# Interface edits in a minibinder against 6-carboxy-5,6,7,8-tetrahydropterin synthase

The binder covered a surface formed by one helix, the loop that follows it, and neighboring strand and loop residues of 6-carboxy-5,6,7,8-tetrahydropterin synthase from Planctomycetota. This surface combined nonpolar side chains, charged groups and exposed backbone.

Target sequence: MSLTIMRRIRFCAGHRLLRHGGMCEHFHGHNYVADFFVEGDSQDEVGRVVDFSELKRRVKGWIDENWDHAFLISHEDDNARKALEMVEPSRFYVLPYNPTAENMAKYLLEEVCPQVLDGSGANAVSVRIWETQDSYAEASVDQNSGQTSVGSAISSAEF

Starting binder, 64 residues: MSEEQKVQLEDLRKFLRFFKKHGQIDPESIASVEKNLKKYGYPEKAIKEVIEEMADFSEYEKNR

Computed backbone of the complex, before any changes:
Amino acid sequence: MSLTIMRRIRFCAGHRLLRHGGMCEHFHGHNYVADFFVEGDSQDEVGRVVDFSELKRRVKGWIDENWDHAFLISHEDDNARKALEMVEPSRFYVLPYNPTAENMAKYLLEEVCPQVLDGSGANAVSVRIWETQDSYAEASVDQNSGQTSVGSAISSAEF
Amino acid sequence: MSEEQKVQLEDLRKFLRFFKKHGQIDPESIASVEKNLKKYGYPEKAIKEVIEEMADFSEYEKNR
Repeated sequence: MSLTIMRRIRFCAGHRLLRHGGMCEHFHGHNYVADFFVEGDSQDEVGRVVDFSELKRRVKGWIDENWDHAFLISHEDDNARKALEMVEPSRFYVLPYNPTAENMAKYLLEEVCPQVLDGSGANAVSVRIWETQDSYAEASVDQNSGQTSVGSAISSAEF
Repeated sequence: MSEEQKVQLEDLRKFLRFFKKHGQIDPESIASVEKNLKKYGYPEKAIKEVIEEMADFSEYEKNR
């Protein structure tokens, strides 16, 4: 059995999206909310998977340093990068894909969480990105597919 | 000024407005933009226009 906890981080960022290799671009700023869902296989001596304050420090620390008050761009957006590099200092972050809410959630889950939670005893299982209070995009890890044919009933994903 | 330079300046202005909105423009930022625009061969008139737009963030910078 694993226990899951969640930490919510608020930040603001701008982003620009490319269509068809730069044919169309959209510039938007948002007050984002990121929900980090984290689980571990065991509890410490007082019953915690990871301390909520420690989880906050790890994930908020990264967001404050990299995305908060920053402009997010695709690695393919050479024009944006060149313009942003003319401003020193400037706060921008390059993603390996368009910085949609879906891709932001994916990036946090796949690239950031393994790094910032290393040594914590816990792993991120999903991340939600909210661009408004009414909608979110979510990236999740399918670690316990009950569909694995391990033939072993210990395909623990079975319940 | 070339069409590519015009597009580049417009992108730069959009980013500067974003940084201004978030309180991230200072005299160092203004100096760096001027330096880099000169380095890349932009016309002096276009550089002056960008710098004057940025300086509206700080009345103090207009008087230096």

The binder's first helix lay across the target helix, from Asn79 to Met86, and reached the target strands around Ala13 and Phe71. Its second helix ran beside target Met86, Val87 and Glu88. Each candidate carried one edit and was compared with the baseline, meaning the best design up to that point. Nothing was measured in the laboratory; structures and outcomes alike were computed.

## 1. Leu37→Phe

Leu37→Phe was predicted to destabilize the complex severely. In the baseline, Leu37 of the binder's second helix rested against target Met86. With phenylalanine, the binder could not be placed reliably, so its new contacts were unknown. The larger, rigid ring may have fitted poorly in the space that leucine occupied.

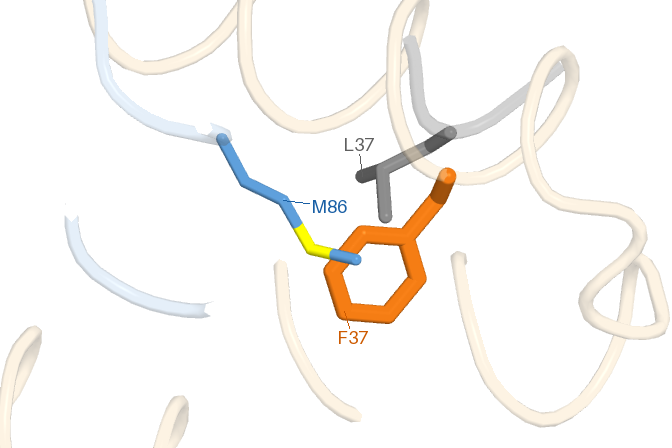
Binder Leu37→Phe beside target Met86, with the old side chain in gray, the new one in orange and the target in blue. Throughout, dashed lines are the polar contacts of just the one model drawn; the text follows the consensus of the predictions, so the two can differ.

## 2. Phe18→Met

For the binder carrying Phe18→Met, predicted association was strongly disfavored relative to the baseline. Phe18, in the first helix, had lain against target Ala13, Gly14, His69, Ala70 and Phe71. The candidate had no dependable bound arrangement. Methionine is also nonpolar, but its flexible chain probably could not replace a broad, flat ring.

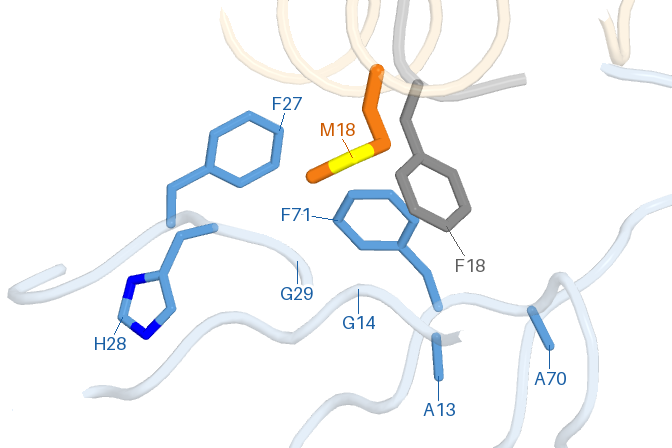
Binder Phe18→Met among target residues including Ala13, Gly14, Phe27, Ala70 and Phe71.

## 3. Ser32→Ala

With Ser32→Ala, the binder was predicted to underperform the baseline by a wide margin. Ser32, in the second helix, had formed hydrogen bonds to the backbone of target Met86 and Glu88. Alanine still touched Glu88 but lacked the hydroxyl needed for those bonds, which was the likely cause of the decline.

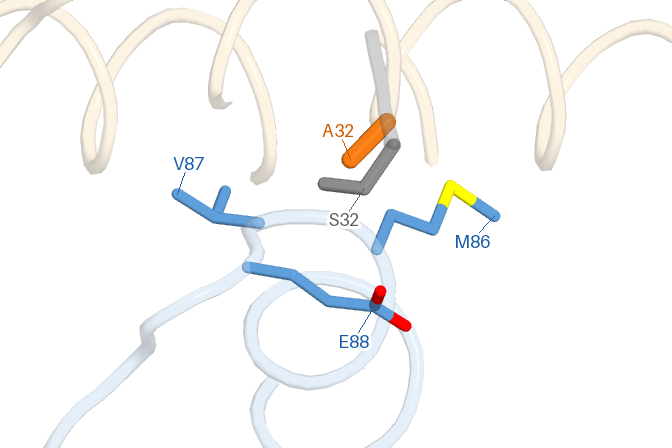
Binder Ser32→Ala beside target Met86, Val87 and Glu88.

## 4. Phe18→Tyr

The Phe18→Tyr candidate lost predicted affinity. Tyrosine kept the contact with target Phe71 and reached Phe27, but no longer met Ala13, Gly14, His69 or Ala70. The added hydroxyl may have displaced the ring. The loss was smaller than with methionine, consistent with an aromatic ring preserving part of the fit.

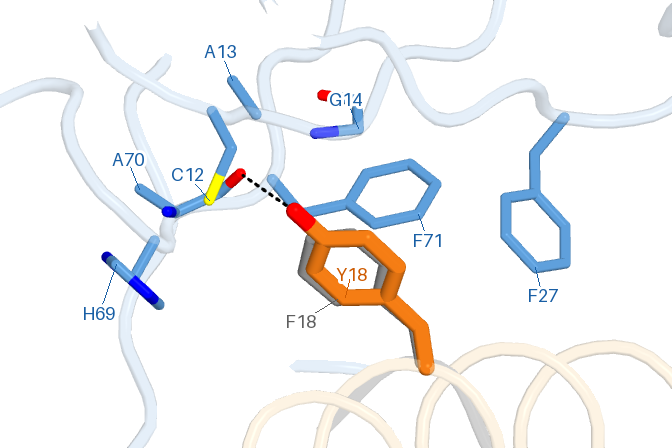
Binder Phe18→Tyr among target residues including Ala13, Gly14, Phe27, His69 and Phe71.

## 5. Gln8→Lys

Gln8→Lys greatly destabilized the modelled complex. Gln8, early in the first helix, had made a hydrogen bond to the backbone of target Asn79, whereas the lysine candidate could not be positioned with confidence. One possible explanation was repulsion between the new positive charge and nearby target Lys82.

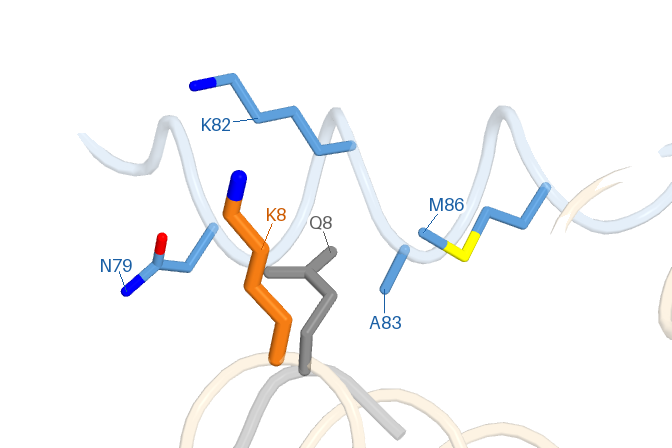
Binder Gln8→Lys beside target Asn79, Lys82, Ala83 and Met86.

## 6. Asn36→His

With Asn36→His, association was computed to be much less favorable than for the baseline. Asn36, in the second helix, had both leaned on target Met86 and formed a hydrogen bond to its backbone. No reliable binding geometry emerged for histidine, whose bulkier ring may have been unable to reproduce that close approach.

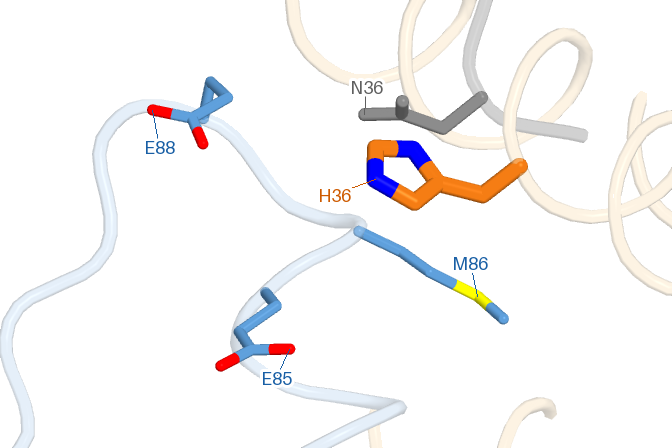
Binder Asn36→His beside target Glu85, Met86 and Glu88.

## 7. Asn36→Gln

The binder with Asn36→Gln fell far short of the baseline in the prediction. Its placement was uncertain, so the former contacts with target Met86 could not be traced. Glutamine retains the amide of asparagine on a chain one carbon longer. Together with the histidine result, this suggested that hydrogen bonding here depended on a short side chain.

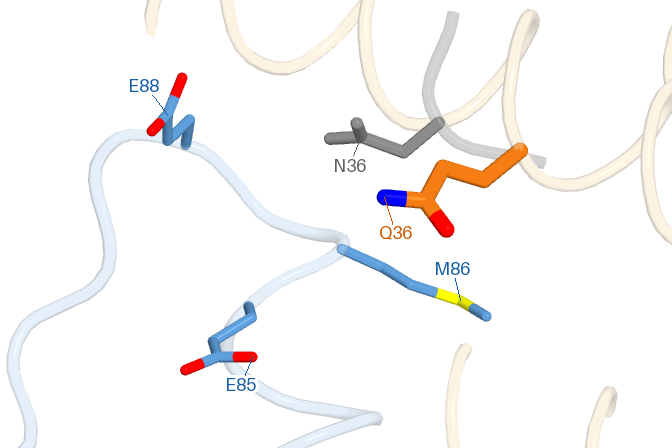
Binder Asn36→Gln beside target Glu85, Met86 and Glu88.

## 8. Gln24→Ile

Gln24→Ile lowered predicted affinity. From the loop between the binder's first two helices, Gln24 had touched target His69 and formed a hydrogen bond to its backbone. Isoleucine kept only the packing. Binder Phe18 also lost target Ala70, and binder Phe19 lost target Ser90, suggesting that the bond helped to seat the end of the first helix.

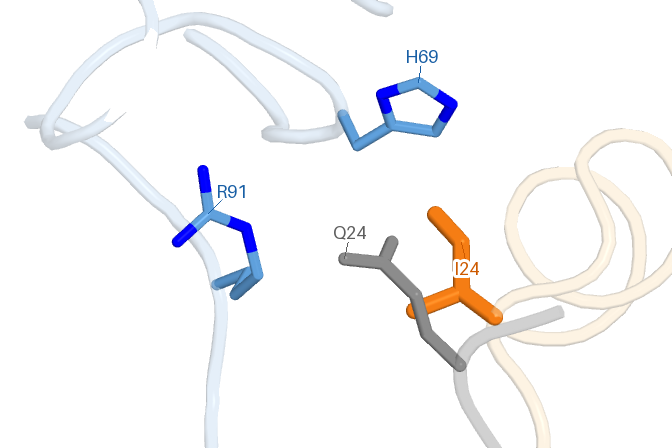
Binder Gln24→Ile beside target His69 and Arg91.

## 9. Leu16→Glu

The predicted outcome of Leu16→Glu was a far less stable complex. Leu16, in the first helix, had made a nonpolar contact with target Val87, and the glutamate candidate had no well-defined position on the target. Burying a carboxylate against valine would probably cost its hydration without supplying a polar partner.

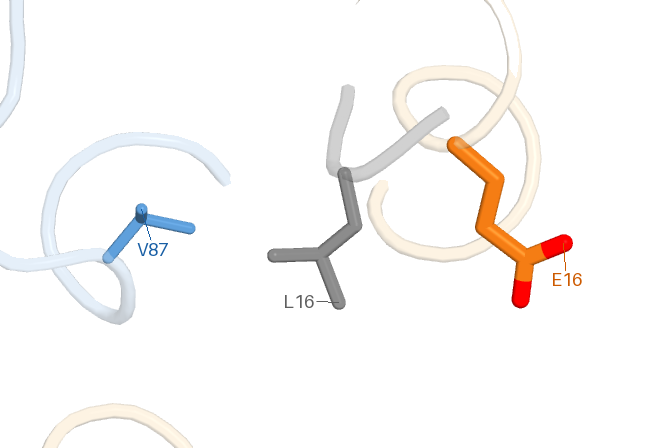
Binder Leu16→Glu beside target Val87.

## 10. Leu37→Glu

For the Leu37→Glu binder, modelled association was heavily disfavored against the baseline. Leucine had packed against target Met86, but the candidate's placement was too uncertain to assign contacts. A charged group was presumably a poor partner for the nonpolar methionine, although charge could not explain the earlier loss with phenylalanine.

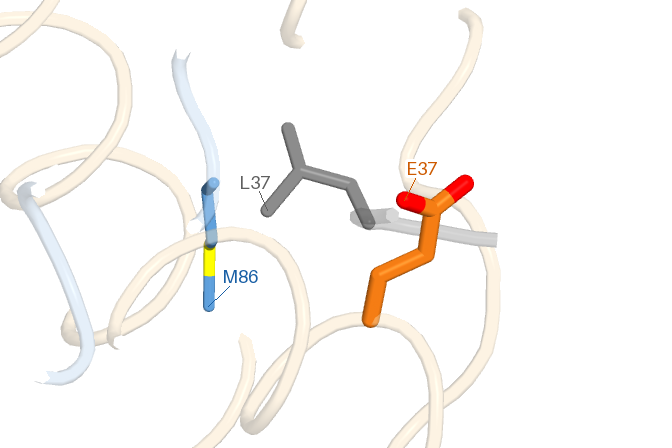
Binder Leu37→Glu beside target Met86, with the candidate superimposed on the baseline's pose.

## 11. Leu37→Ile

With Leu37→Ile, the binder was expected to perform far below the baseline. Again, no trustworthy arrangement showed what became of the contact with target Met86. Isoleucine matches leucine in size but branches nearer the backbone and is less favorable in helices. The losses with phenylalanine, glutamate and isoleucine together suggested a need for leucine's particular shape.

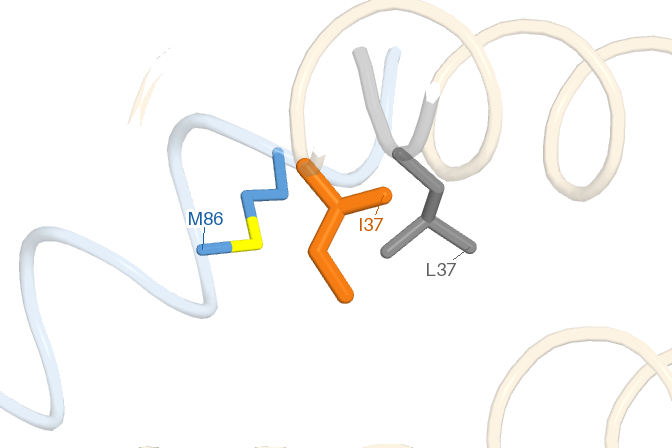
Binder Leu37→Ile beside target Met86.

## 12. Gln8→Ile

The Gln8→Ile candidate gained predicted affinity and replaced the starting design as the baseline. Isoleucine gave up the hydrogen bond to target Asn79 and instead packed against Lys82 and Ala83. Nearby, binder Glu4 gained a salt bridge with target Lys82, and binder Val7 met target Asn79.

Further along, binder Phe18 exchanged target Ala13 and Ala70 for Gly29, and binder Leu16 lost target Val87. On balance, this face of the target helix appeared to suit a nonpolar side chain better than either glutamine or lysine.

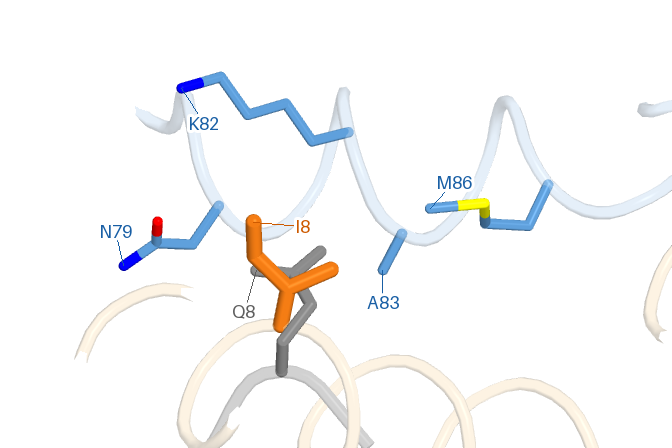
Binder Gln8→Ile beside target Asn79, Lys82, Ala83 and Met86.

## 13. Val33→Leu

Val33→Leu sharply destabilized the predicted complex. In the second helix, valine had rested on target Val87, whereas leucine met Met86. Binder Lys35 lost its salt bridge with target Glu88, although binder Phe18 and His22 regained target Ala13 and His69, respectively. The longer side chain may have shifted the second helix along the target loop.

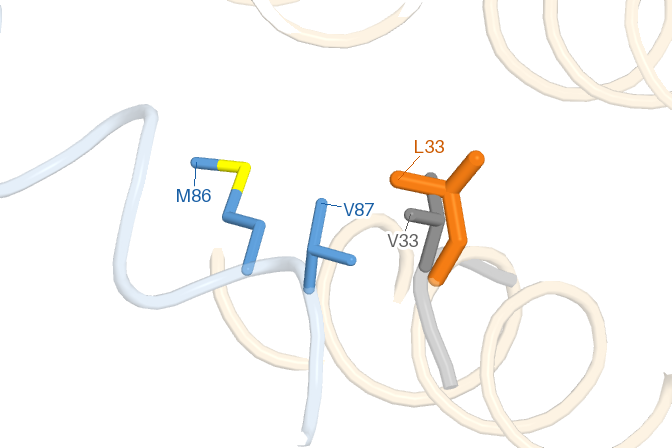
Binder Val33→Leu beside target Met86 and Val87.

## 14. Ser32→Ala

When Ser32→Ala was made in the Ile8 baseline, predicted association was disfavored. Here serine had bonded only to the backbone of target Glu88, and alanine lost that bond while staying in contact. The penalty was smaller than in candidate 3, perhaps because there was no longer a bond to target Met86 to lose.

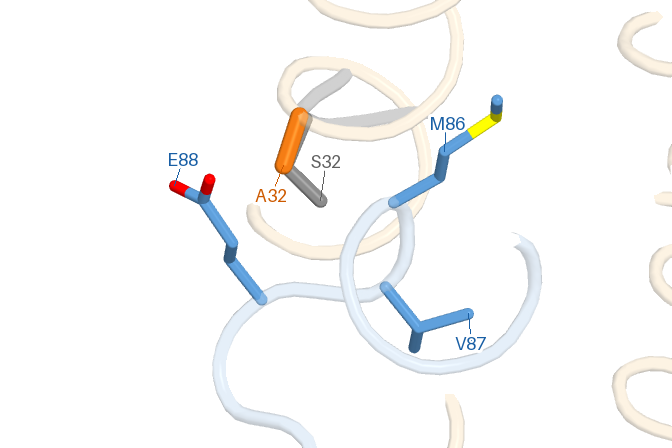
Binder Ser32→Ala beside target Met86, Val87 and Glu88.

## 15. Asp11→Leu

The Asp11→Leu binder was predicted to perform about as well as the baseline, which stayed unchanged. Asp11, in the first helix, had formed a salt bridge with target Arg16, whereas leucine packed against Arg16 and Asn79. Binder Phe19 gained target Ser90, and binder His22 gained target His69. Conversely, binder Phe18 lost target Gly29, and binder Ser29 lost a hydrogen bond to the backbone of target Glu88. These changes apparently offset one another.

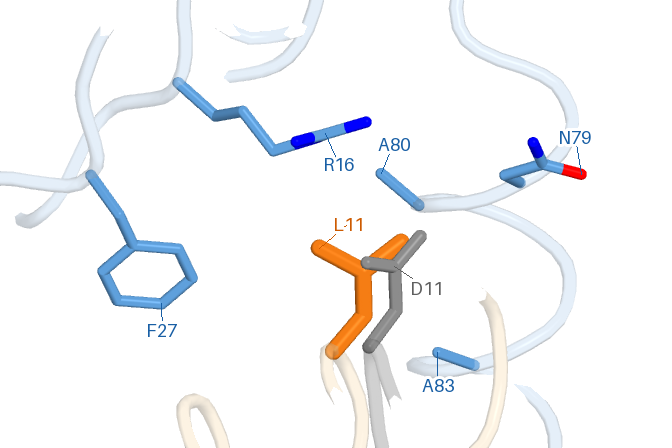
Binder Asp11→Leu among target Arg16, Phe27, Asn79, Ala80 and Ala83.

## 16. His22→Leu

His22→Leu raised predicted affinity and was carried forward with Ile8. His22, at the end of the first helix, had touched target Cys12 and His69 in the starting design but made no persistent contact in the baseline. Leucine settled against His69. Binder Ser32 also recovered its bond to the backbone of target Met86, while binder Phe18 lost target Gly29. A nonpolar, helix-favoring residue may have steadied this edge of the interface.

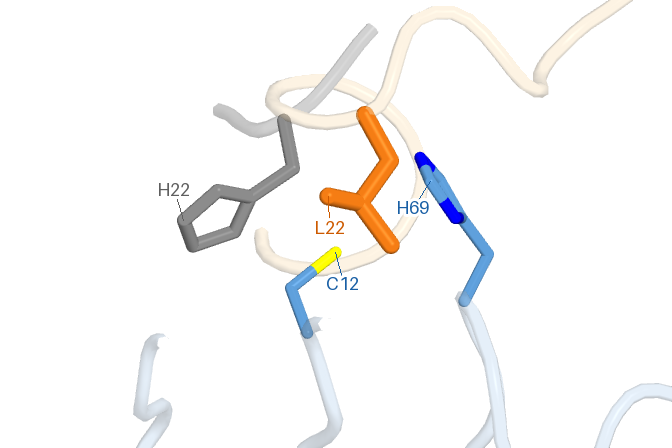
Binder His22→Leu beside target Cys12 and His69.

## 17. Asp11→Leu

Asp11→Leu, made in the baseline carrying Ile8 and Leu22, was predicted to stabilize the complex and was retained. As before, packing against target Arg16 and Asn79 replaced the salt bridge. Binder Leu16, Phe18 and Phe19 regained target Val87, Ala70 and Ser90, respectively. Binder Gln24 stopped packing against target His69, and binder Ser32 lost its bond to target Met86.

Only Leu22 distinguished this candidate from candidate 15, so the benefit appeared to depend on it. Together, the two leucines may have seated the first helix more evenly.

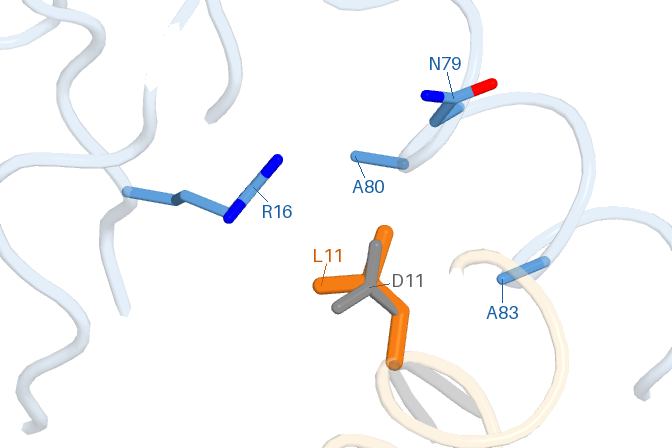
Binder Asp11→Leu among target Arg16, Asn79, Ala80 and Ala83.

## The final design and what the target favored

The best design was candidate 17, carrying Gln8→Ile + Asp11→Leu + His22→Leu. It was predicted to bind far better than the starting design, and its interface was modelled with confidence.

Final sequence: MSEEQKVILELLRKFLRFFKKLGQIDPESIASVEKNLKKYGYPEKAIKEVIEEMADFSEYEKNR

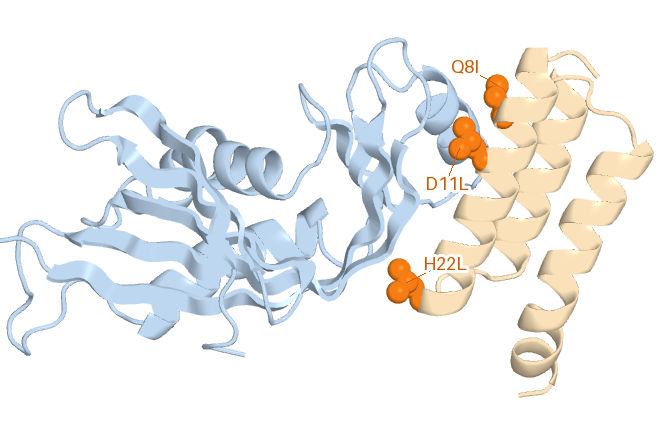
The whole final complex, with the target in pale blue, the binder in pale orange, and binder Ile8, Leu11 and Leu22 as orange spheres.

The predictions favored a continuous nonpolar face on the binder's first helix. Ile8 and Leu12 covered the target helix, Leu16 met target Val87, and Leu22 met target His69. Leu11, against target Arg16 and Asn79, helped only once Leu22 was present. Binder Phe15, Phe18 and Phe19 formed an aromatic center over target Phe71 and Leu84. Of these three, only Phe18 was varied, and it was preferred to both tyrosine and methionine.

Elsewhere, the predictions favored polar side chains that could bond to the target backbone: binder Gln24 to His69, Ser32 to Glu88 and Asn36 to Met86. Binder Val33 and Leu37 supplied the preferred nonpolar shapes against target Val87 and Met86, while binder Glu4 and Lys35 paired with target Lys82 and Glu88. The predictions argued against placing lysine at binder position 8 or glutamate at 16 or 37, removing the hydrogen-bonding groups at 24 and 32, and making even conservative changes of size or branching at 33, 36 and 37.